# Charge and shape at a helical site on FliT

A surface that mixes charged and nonpolar groups poses a chemical problem: a binder must cover the nonpolar patches while compensating each charge it takes out of water. This site on the flagellar protein FliT, from Enterobacter agglomerans, was such a surface. Its helices presented acidic E10, D11 and E18 and basic R41 among nonpolar L7, A14 and L34, with M1 and P2 in a loop at the N terminus.

The target sequence: MPHNALLQTEDLLASSTELLAFATAEDWVNFGELMPQYMLRLQALCNVCFALNDPDAQAQIKPVMLRLQAQHDAVISHTRNRLDQLSYAVTSLQKSRNTARAYSDF

The starting binder, a 115-residue nanobody: QVQLVESGGGLVQAGGSLRLSCAASGFIFSRNSMYWYRQAPGKEREWVAAISVLGKVTEYADSVKGRFTISRDNAKNTVYLQMNSLKPEDTAVYYCYVDVGRDYWGQGTQVTVSA

Backbone model:
């Protein structure tokens, strides 16, 4: 199948824009549903770009790829912030459980 | 279950025009690039055109560039192929295609261009 790196990059820009909107709205269900497809398509684009040898094609893709990189970094930042929130909630529940256990042991 | 149903094929004289439609269901249409392929008798299936999820990027095989136009209507879950200045060499079964983790093909629509 012929692959157009420009078409694939624009698709990933559209997906990353949706992911950022979901994160801003705290819509983690839809964020989690789209993220696997986004990551698979990102991997496929990286494989295509790594094999790309045409300097004119490389120059055409570069500005779109830089925009994608910036949006990808924002997606990763939101993902890390969400993981930190969940980790804090789990630790807090564990502390509450340990306090209750201490009272029941006396 | 993904379904792709092509329509709009037929017999047309060289120089004429046809518009193909592909109605899609069973997946999120607006999140997937769409493709047209064709297969002439005795030949391998070949790529014809592609369109990005928002329609911002279109690409064409050299043999159809300038004559064919791919478009999409995400509200109707439909992708189109406008074929102008048709040549006998364009005679083929035309297929709609999508990759949603697996390859899905429509059943195809016959286009026949007479000299």
């Amino acid at each position: 199948m012929p692959h157009n790196a420009l078409l694939q990059t624009e698709d990933l820009l559209a997906s990353s824009t949706e992911l950022l909107a979901f994160a801003t709205a705290e819509d983690w269900v839809n964020f989690g549903e789209l993220m696997p497809q986004y990551m698979l398509r990102l991997q496929a684009l990286c494989n295509v770009c790594f094999a790309l040898n045409d300097p004119d094609a490389q120059a055409q893709i570069k500005p779109v790829m830089l925009r994608l990189q910036a949006q990808h970094d924002a997606v990763i930042s939101h993902t890390r912030n969400r993981l930190d929130q969940l980790s804090y909630a789990v630790t807090s529940l564990q502390k509450s459980r340990n306090t209750a256990r201490a009272y029941s042991d006396f | 279950q993904v379904q792709l149903v092509e329509s709009g094929g037929g017999l047309v004289q060289a120089g004429g025009s046809l518009r193909l439609s592909c109605a899609a269901s069973g997946f999120i249409f607006s999140r997937n690039s769409m493709y047209w392929y064709r297969q002439a008798p005795g030949k391998e299936r070949e790529w014809v055109a592609a369109i990005s999820v928002l329609g911002k990027v279109t690409e064409y095989a050299d043999s159809v560039k300038g004559r064919f136009t791919i478009s999409r209507d995400n509200a109707k879950n439909t992708v189109y192929l406008q074929m102008n200045s048709l040549k006998p060499e364009d005679t083929a079964v035309y297929y709609c295609y999508v990759d949603v983790g697996r390859d899905y093909w429509g059943q195809g629509t016959q286009v026949t261009v007479s000299a």

All structures and binding effects here were computed, and none was tested experimentally. Residues are numbered sequentially along each chain, without an antibody numbering scheme. Each variant carried two binder mutations and was compared with the incumbent, the best design up to that point.

## The loops facing target D11 and R41

R31Y/N32Y, compared with the starting design, was predicted to reduce affinity sharply. In the binder's CDR1, R31 had formed a salt bridge with target E18, lain against target L34 and made a backbone hydrogen bond to target R41, to which binder N32 was also hydrogen-bonded. The variant could not be placed reliably on the target. Two adjacent rings may have been hard to accommodate among these polar contacts.

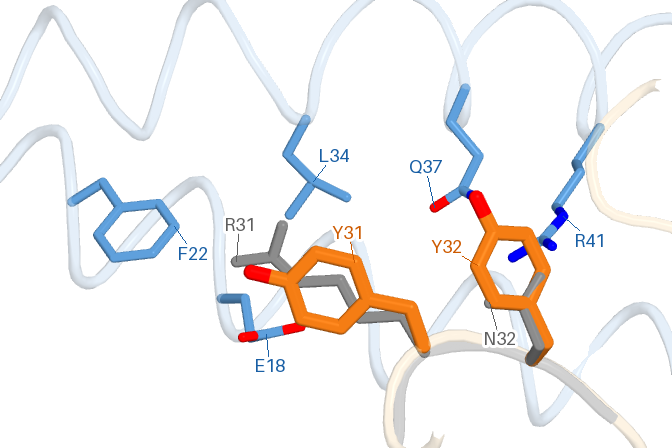
R31Y/N32Y laid onto the earlier pose near target E18, L34 and R41, with old side chains gray, new ones orange and target residues blue. Dashes in these pictures mark polar contacts in a single prediction; the text follows the consensus of the predictions, so the two can differ.

For S52R/D99E, the affinity prediction pointed steeply down. Binder S52, in CDR2, had rested on target L7, while D99, in CDR3, only grazed target R41. No dependable pose emerged. A long, charged arginine seemed a poor replacement for a small residue beside a leucine, although the longer acid could also have contributed.

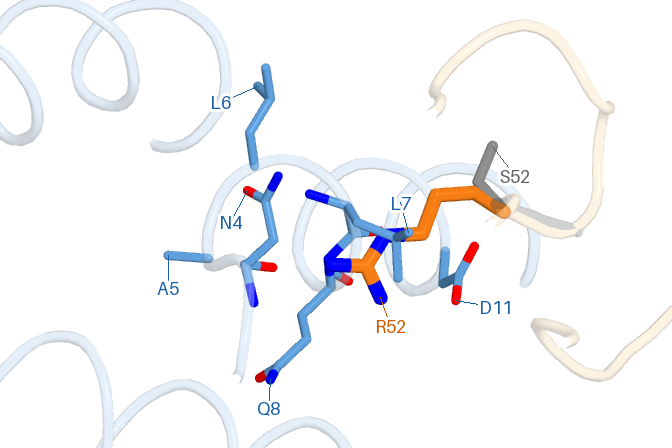
S52R laid onto the earlier pose near target L7, Q8 and D11.

With V53L/D99Y in the binder, predicted binding went down. V53 of CDR2 had lain against target D11 and hydrogen-bonded to it through the backbone. Leucine moved the side-chain branch outward, and tyrosine removed a binder charge near target R41. Either could have mattered, but the modelled complex was too uncertain to tell.

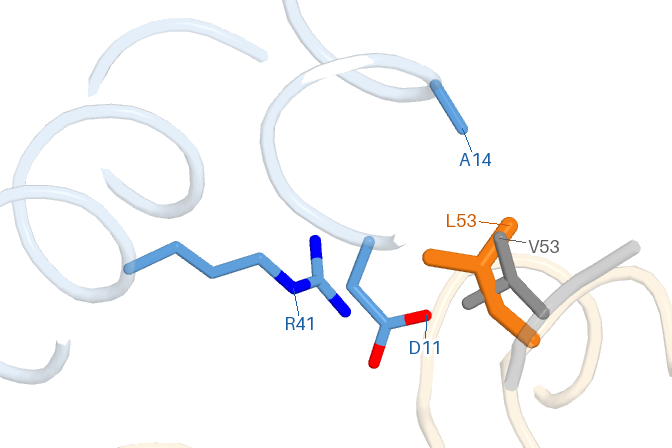
V53L near target D11, A14 and R41.

V53I/K56R was predicted to weaken binding relative to the incumbent. Binder I53 kept valine's contacts with target D11 and reached target A14. Also in CDR2, R56 packed against target E10 and formed a salt bridge where lysine had hardly made contact. Elsewhere, binder R31 gained packing with target E18 and F22, and binder Y35 with target M1. These gains did not explain the decline: a richer set of contacts was no guarantee of a better design.

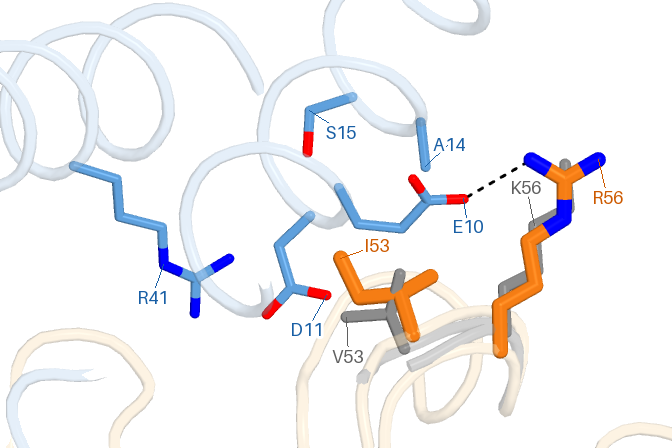
V53I/K56R near target E10, D11 and A14.

The affinity estimate for S33R/Y97W was essentially flat. In CDR1, binder S33 had hydrogen-bonded to target D11. Arginine packed against that acid and formed a salt bridge, but also brought its positive charge close to target R41, so attraction and repulsion may have offset each other. In CDR3, W97 brushed target M1 where tyrosine had made no lasting contact, and binder Y37 also met M1. The starting design remained the incumbent.

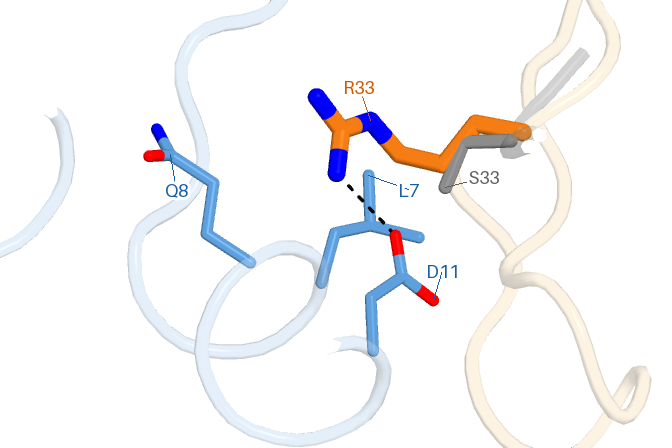
S33R near target L7, Q8 and D11.

## CDR1 and the surface around target L7

When N32S/S33G was introduced, predicted binding fell a long way. The original binder residues had hydrogen-bonded to target R41 and D11, respectively, and the variant had no trustworthy pose. Serine shortened the reach of one side chain, while glycine removed the other and added backbone flexibility. Together they may have left CDR1 poorly organized.

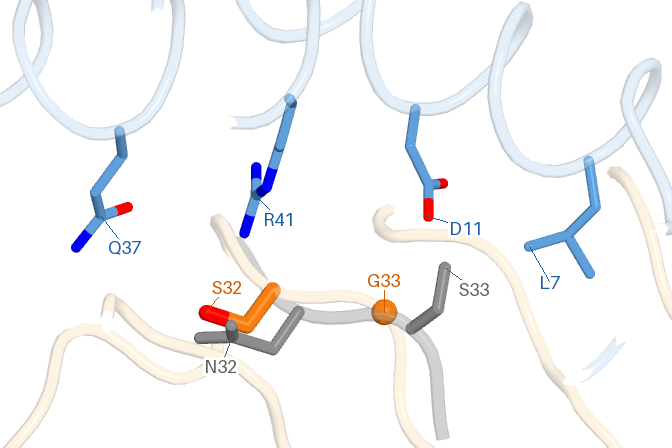
N32S/S33G near target D11, Q37 and R41.

N32L/A50Y was expected to bind far more weakly than the incumbent. Leucine could not reproduce the side-chain hydrogen bonding of binder N32, which had engaged target R41. In CDR2, binder A50 had only skimmed target L7, but light contact need not mean room for a ring. With no reliable pose, lost polarity and crowding both remained possible causes.

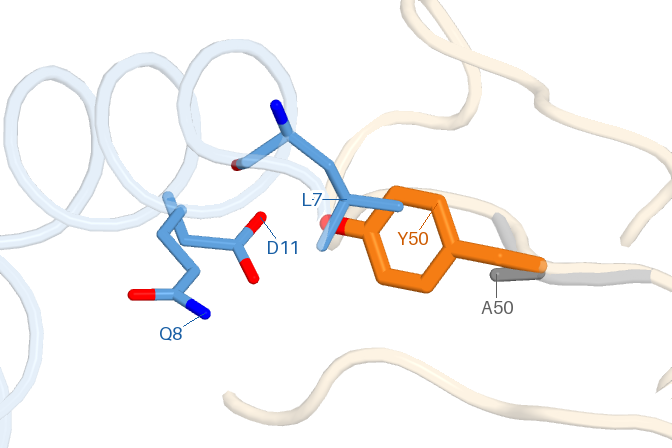
A50Y laid onto the earlier pose near target L7, Q8 and D11.

For R31Y/Y35W, the computed affinity was markedly lower. The binder again gave up the arginine that had contacted target E18, L34 and R41, while Y35, a CDR1 residue at the fringe of target L7, became a bulkier tryptophan. The modelling settled on no convincing arrangement, so neither mutation could be singled out.

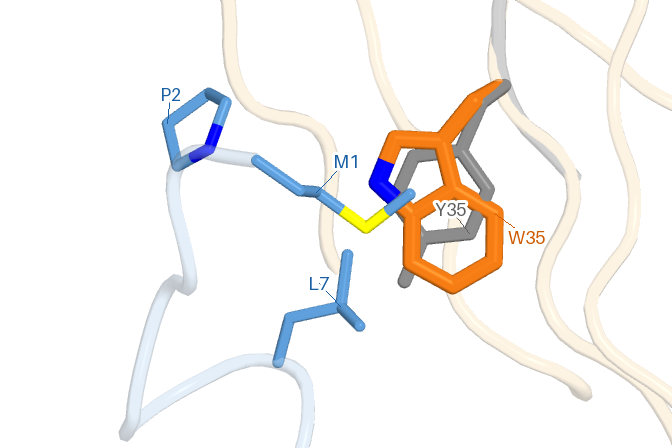
Y35W laid onto the earlier pose near target M1, P2 and L7.

Making N32Y/S52N sent predicted binding sharply down. Binder N32 had hydrogen-bonded to target R41 and binder S52 had sat against target L7; their replacements could not be positioned with confidence. Every substitution at 32 had now accompanied a large decline, suggesting that asparagine suited this loop, though none had been made alone.

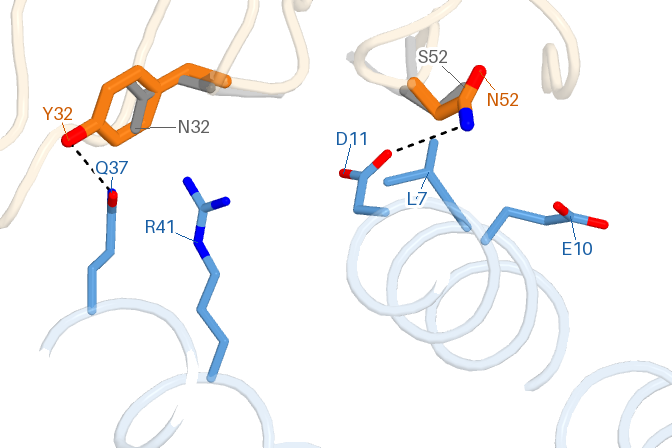
S52N/N32Y near target L7, D11 and R41.

## Across CDR1 and CDR2

S52W/V53R, set against the incumbent, was predicted to lose much of its affinity. Two compact binder residues that had lain on target L7 and D11 became very large ones, and the pose was unresolved. Arginine could in principle pair with an aspartate, but this stretch of CDR2 probably lay too close to the helix for so much added bulk.

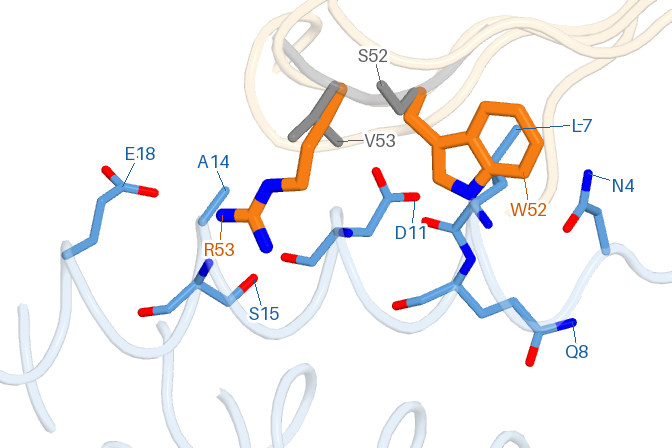
S52W/V53R laid onto the earlier pose near target L7, D11 and A14.

The affinity forecast for R31Y/S33T was far lower. Threonine retained the hydroxyl with which binder S33 had bonded to target D11, whereas tyrosine could not preserve the salt bridge from binder R31 to target E18. No credible pose was found. All three variants containing Y31 had fared this way, which cast suspicion on the ring without isolating its effect.

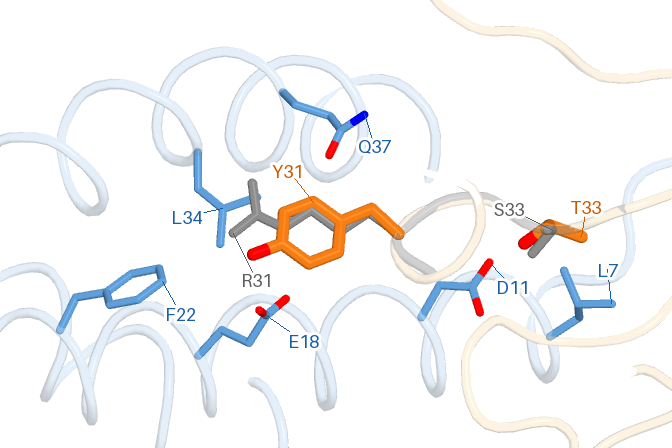
R31Y/S33T laid onto the earlier pose near target D11, E18 and L34.

With R31D/Y97W in place, predicted binding went up, and this variant became the incumbent. Reversing the charge at binder position 31 exchanged its contacts with target E18 and L34 and its backbone bond to target R41 for a salt bridge with R41. Binder W97 packed against target M1, which tyrosine had not steadily reached.

The pose shifted as well. Binder S33 switched its hydrogen bond from target D11 to N4, and binder Y35 gained packing on target M1 and a hydrogen bond to the backbone of target P2. Binder N32 lost its bond to target R41, and binder V53 its packing on target D11. Evidently the original E18 salt bridge was dispensable, perhaps because R41 offered another anchor. Y97W had appeared earlier without a net gain, but beside a different mutation, so the credit stayed with the pair.

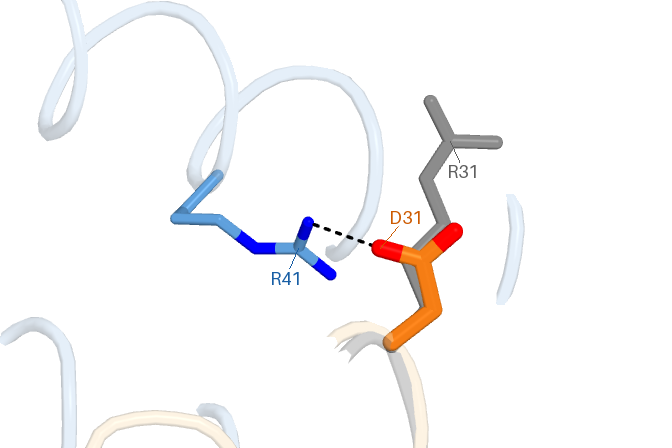
R31D near target R41, with the old binder laid onto the new pose.

I51F/G55L was predicted to reduce affinity greatly compared with this new incumbent. In the binder's CDR2, I51 and G55 had made only glancing contact with target L7 and D11, respectively, and the variant yielded no reliable pose. The cause may have lain within the binder, since glycine permits turns that leucine disfavors and phenylalanine can disturb internal packing.

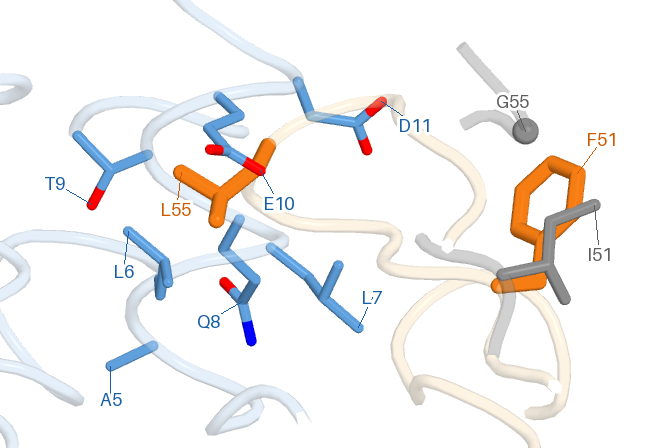
I51F/G55L laid onto the earlier pose near target L7, E10 and D11.

## CDR2 along the helix from D11 to E18

For S33T/K56Y, the affinity prediction pointed up, and the variant took over as incumbent. Binder T33 preserved serine's hydrogen bond to target N4. In the shifted pose, binder K56 had packed on target A14 and S15, formed a salt bridge with E18 and bonded to D11 through its backbone. Tyrosine kept the backbone bond, spread its packing across all four target residues and hydrogen-bonded to E18.

Binder V57 also gained packing on target D11, while binder Y35 lost its bond to target P2 and its packing on L7, and binder A50 lost its packing on P2. A ring covering the helix while still satisfying the acid was a plausible source of the gain, though threonine may have shared in it.

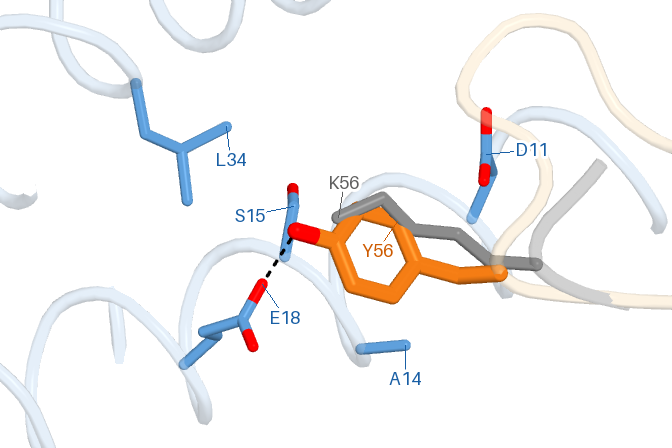
K56Y near target D11, A14, S15 and E18.

When Y35F/L54F was added, predicted binding declined. Binder F35 met target M1 just as tyrosine had. In CDR2, F54 kept leucine's backbone bond to target D11 and its packing on D11 and R41, and additionally reached target S15, L34 and Q37. However, binder V53 lost contact with target R41, and binder Y56 lost its hydrogen bond to target E18. The larger ring may have gained its contacts at its neighbors' expense.

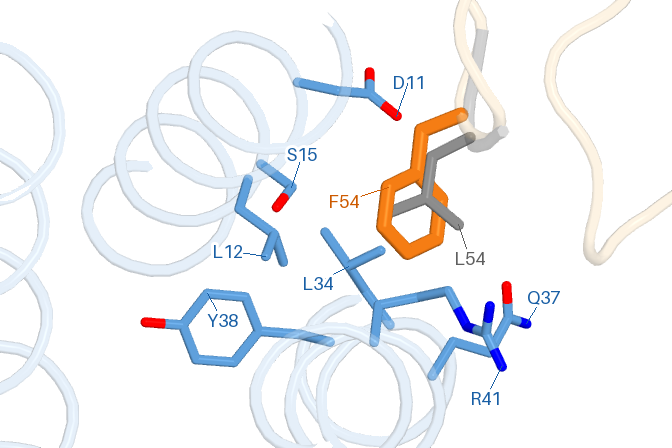
L54F near target D11, S15, L34, Q37 and R41.

S52R/L54S, compared with the incumbent, was predicted to weaken binding severely. Binder S52 now packed against and hydrogen-bonded to target D11, while binder L54 bonded to D11 through its backbone and lay against both D11 and R41. The variant had no dependable pose. Arginine probably crowded position 52, where every enlargement had accompanied a large drop, and serine offered little of leucine's packing surface.

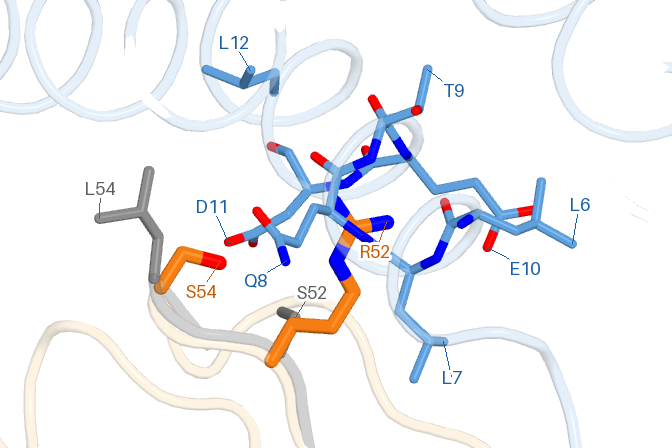
S52R/L54S laid onto the earlier pose near target L7, E10 and D11.

For Y56K/V57I, the estimated affinity was far down. Binder K56 regained its salt bridge with target E18 and kept the backbone bond to D11, but lacked tyrosine's packing on both acids. Binder I57 packed on target L7 and E10, where valine had covered E10 and D11. Renewed contacts from binder Y35 and A50 to target P2, and from binder S52 to target L7, did not compensate. The result was consistent with a preference for tyrosine at 56, although isoleucine could have caused part of the loss.

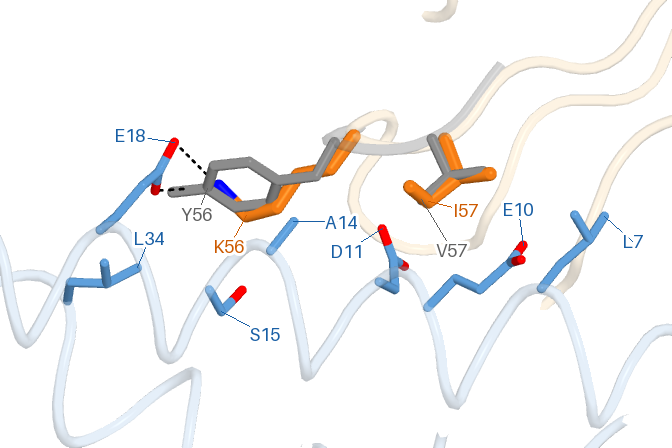
Y56K/V57I near target L7, E10, D11 and E18.

## The whole interface

The best design overall carried R31D/S33T/K56Y/Y97W. It was predicted to bind far better than the starting nanobody, with moderate confidence in the modelled interface.

Its sequence: QVQLVESGGGLVQAGGSLRLSCAASGFIFSDNTMYWYRQAPGKEREWVAAISVLGYVTEYADSVKGRFTISRDNAKNTVYLQMNSLKPEDTAVYYCWVDVGRDYWGQGTQVTVSA

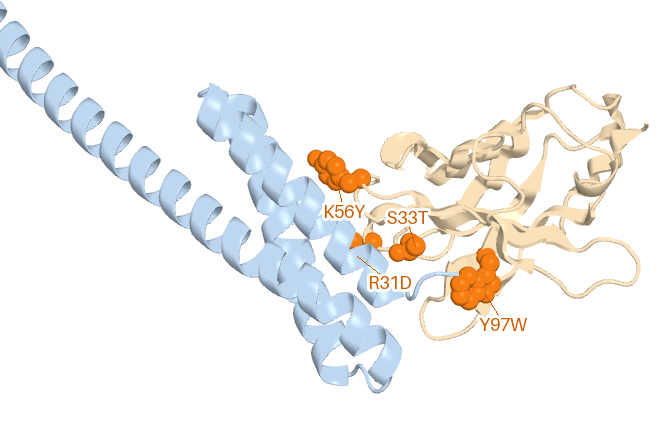
The final complex, with the target pale blue, the binder pale orange and side chains that differ from the start as orange spheres.

The predictions favored a binder centered on target D11, with a small hydroxyl side chain at binder position 52 and backbone hydrogen bonds from 53, 54 and 56. Around that center they favored compact aliphatic residues, V53 and L54 against target R41 and V57 against target E10 and D11. An acid at binder 31 paired with target R41, a hydroxyl at 33 met target N4, and tyrosine at 56 covered the helix out to target E18. Binder Y35 and framework W47 supplied aromatic packing at the target's N terminus. W97 was carried along but was not among the final model's main contacts, and binder E59, though packed on target P2 and L7, remained close to the like charge of target E10.

Because mutations came in pairs, these preferences were inferences. On that basis, the predictions argued against tyrosine at binder 31, replacing N32, enlarging 50 through 55, and adding a salt bridge at the price of close packing or a nearby like charge.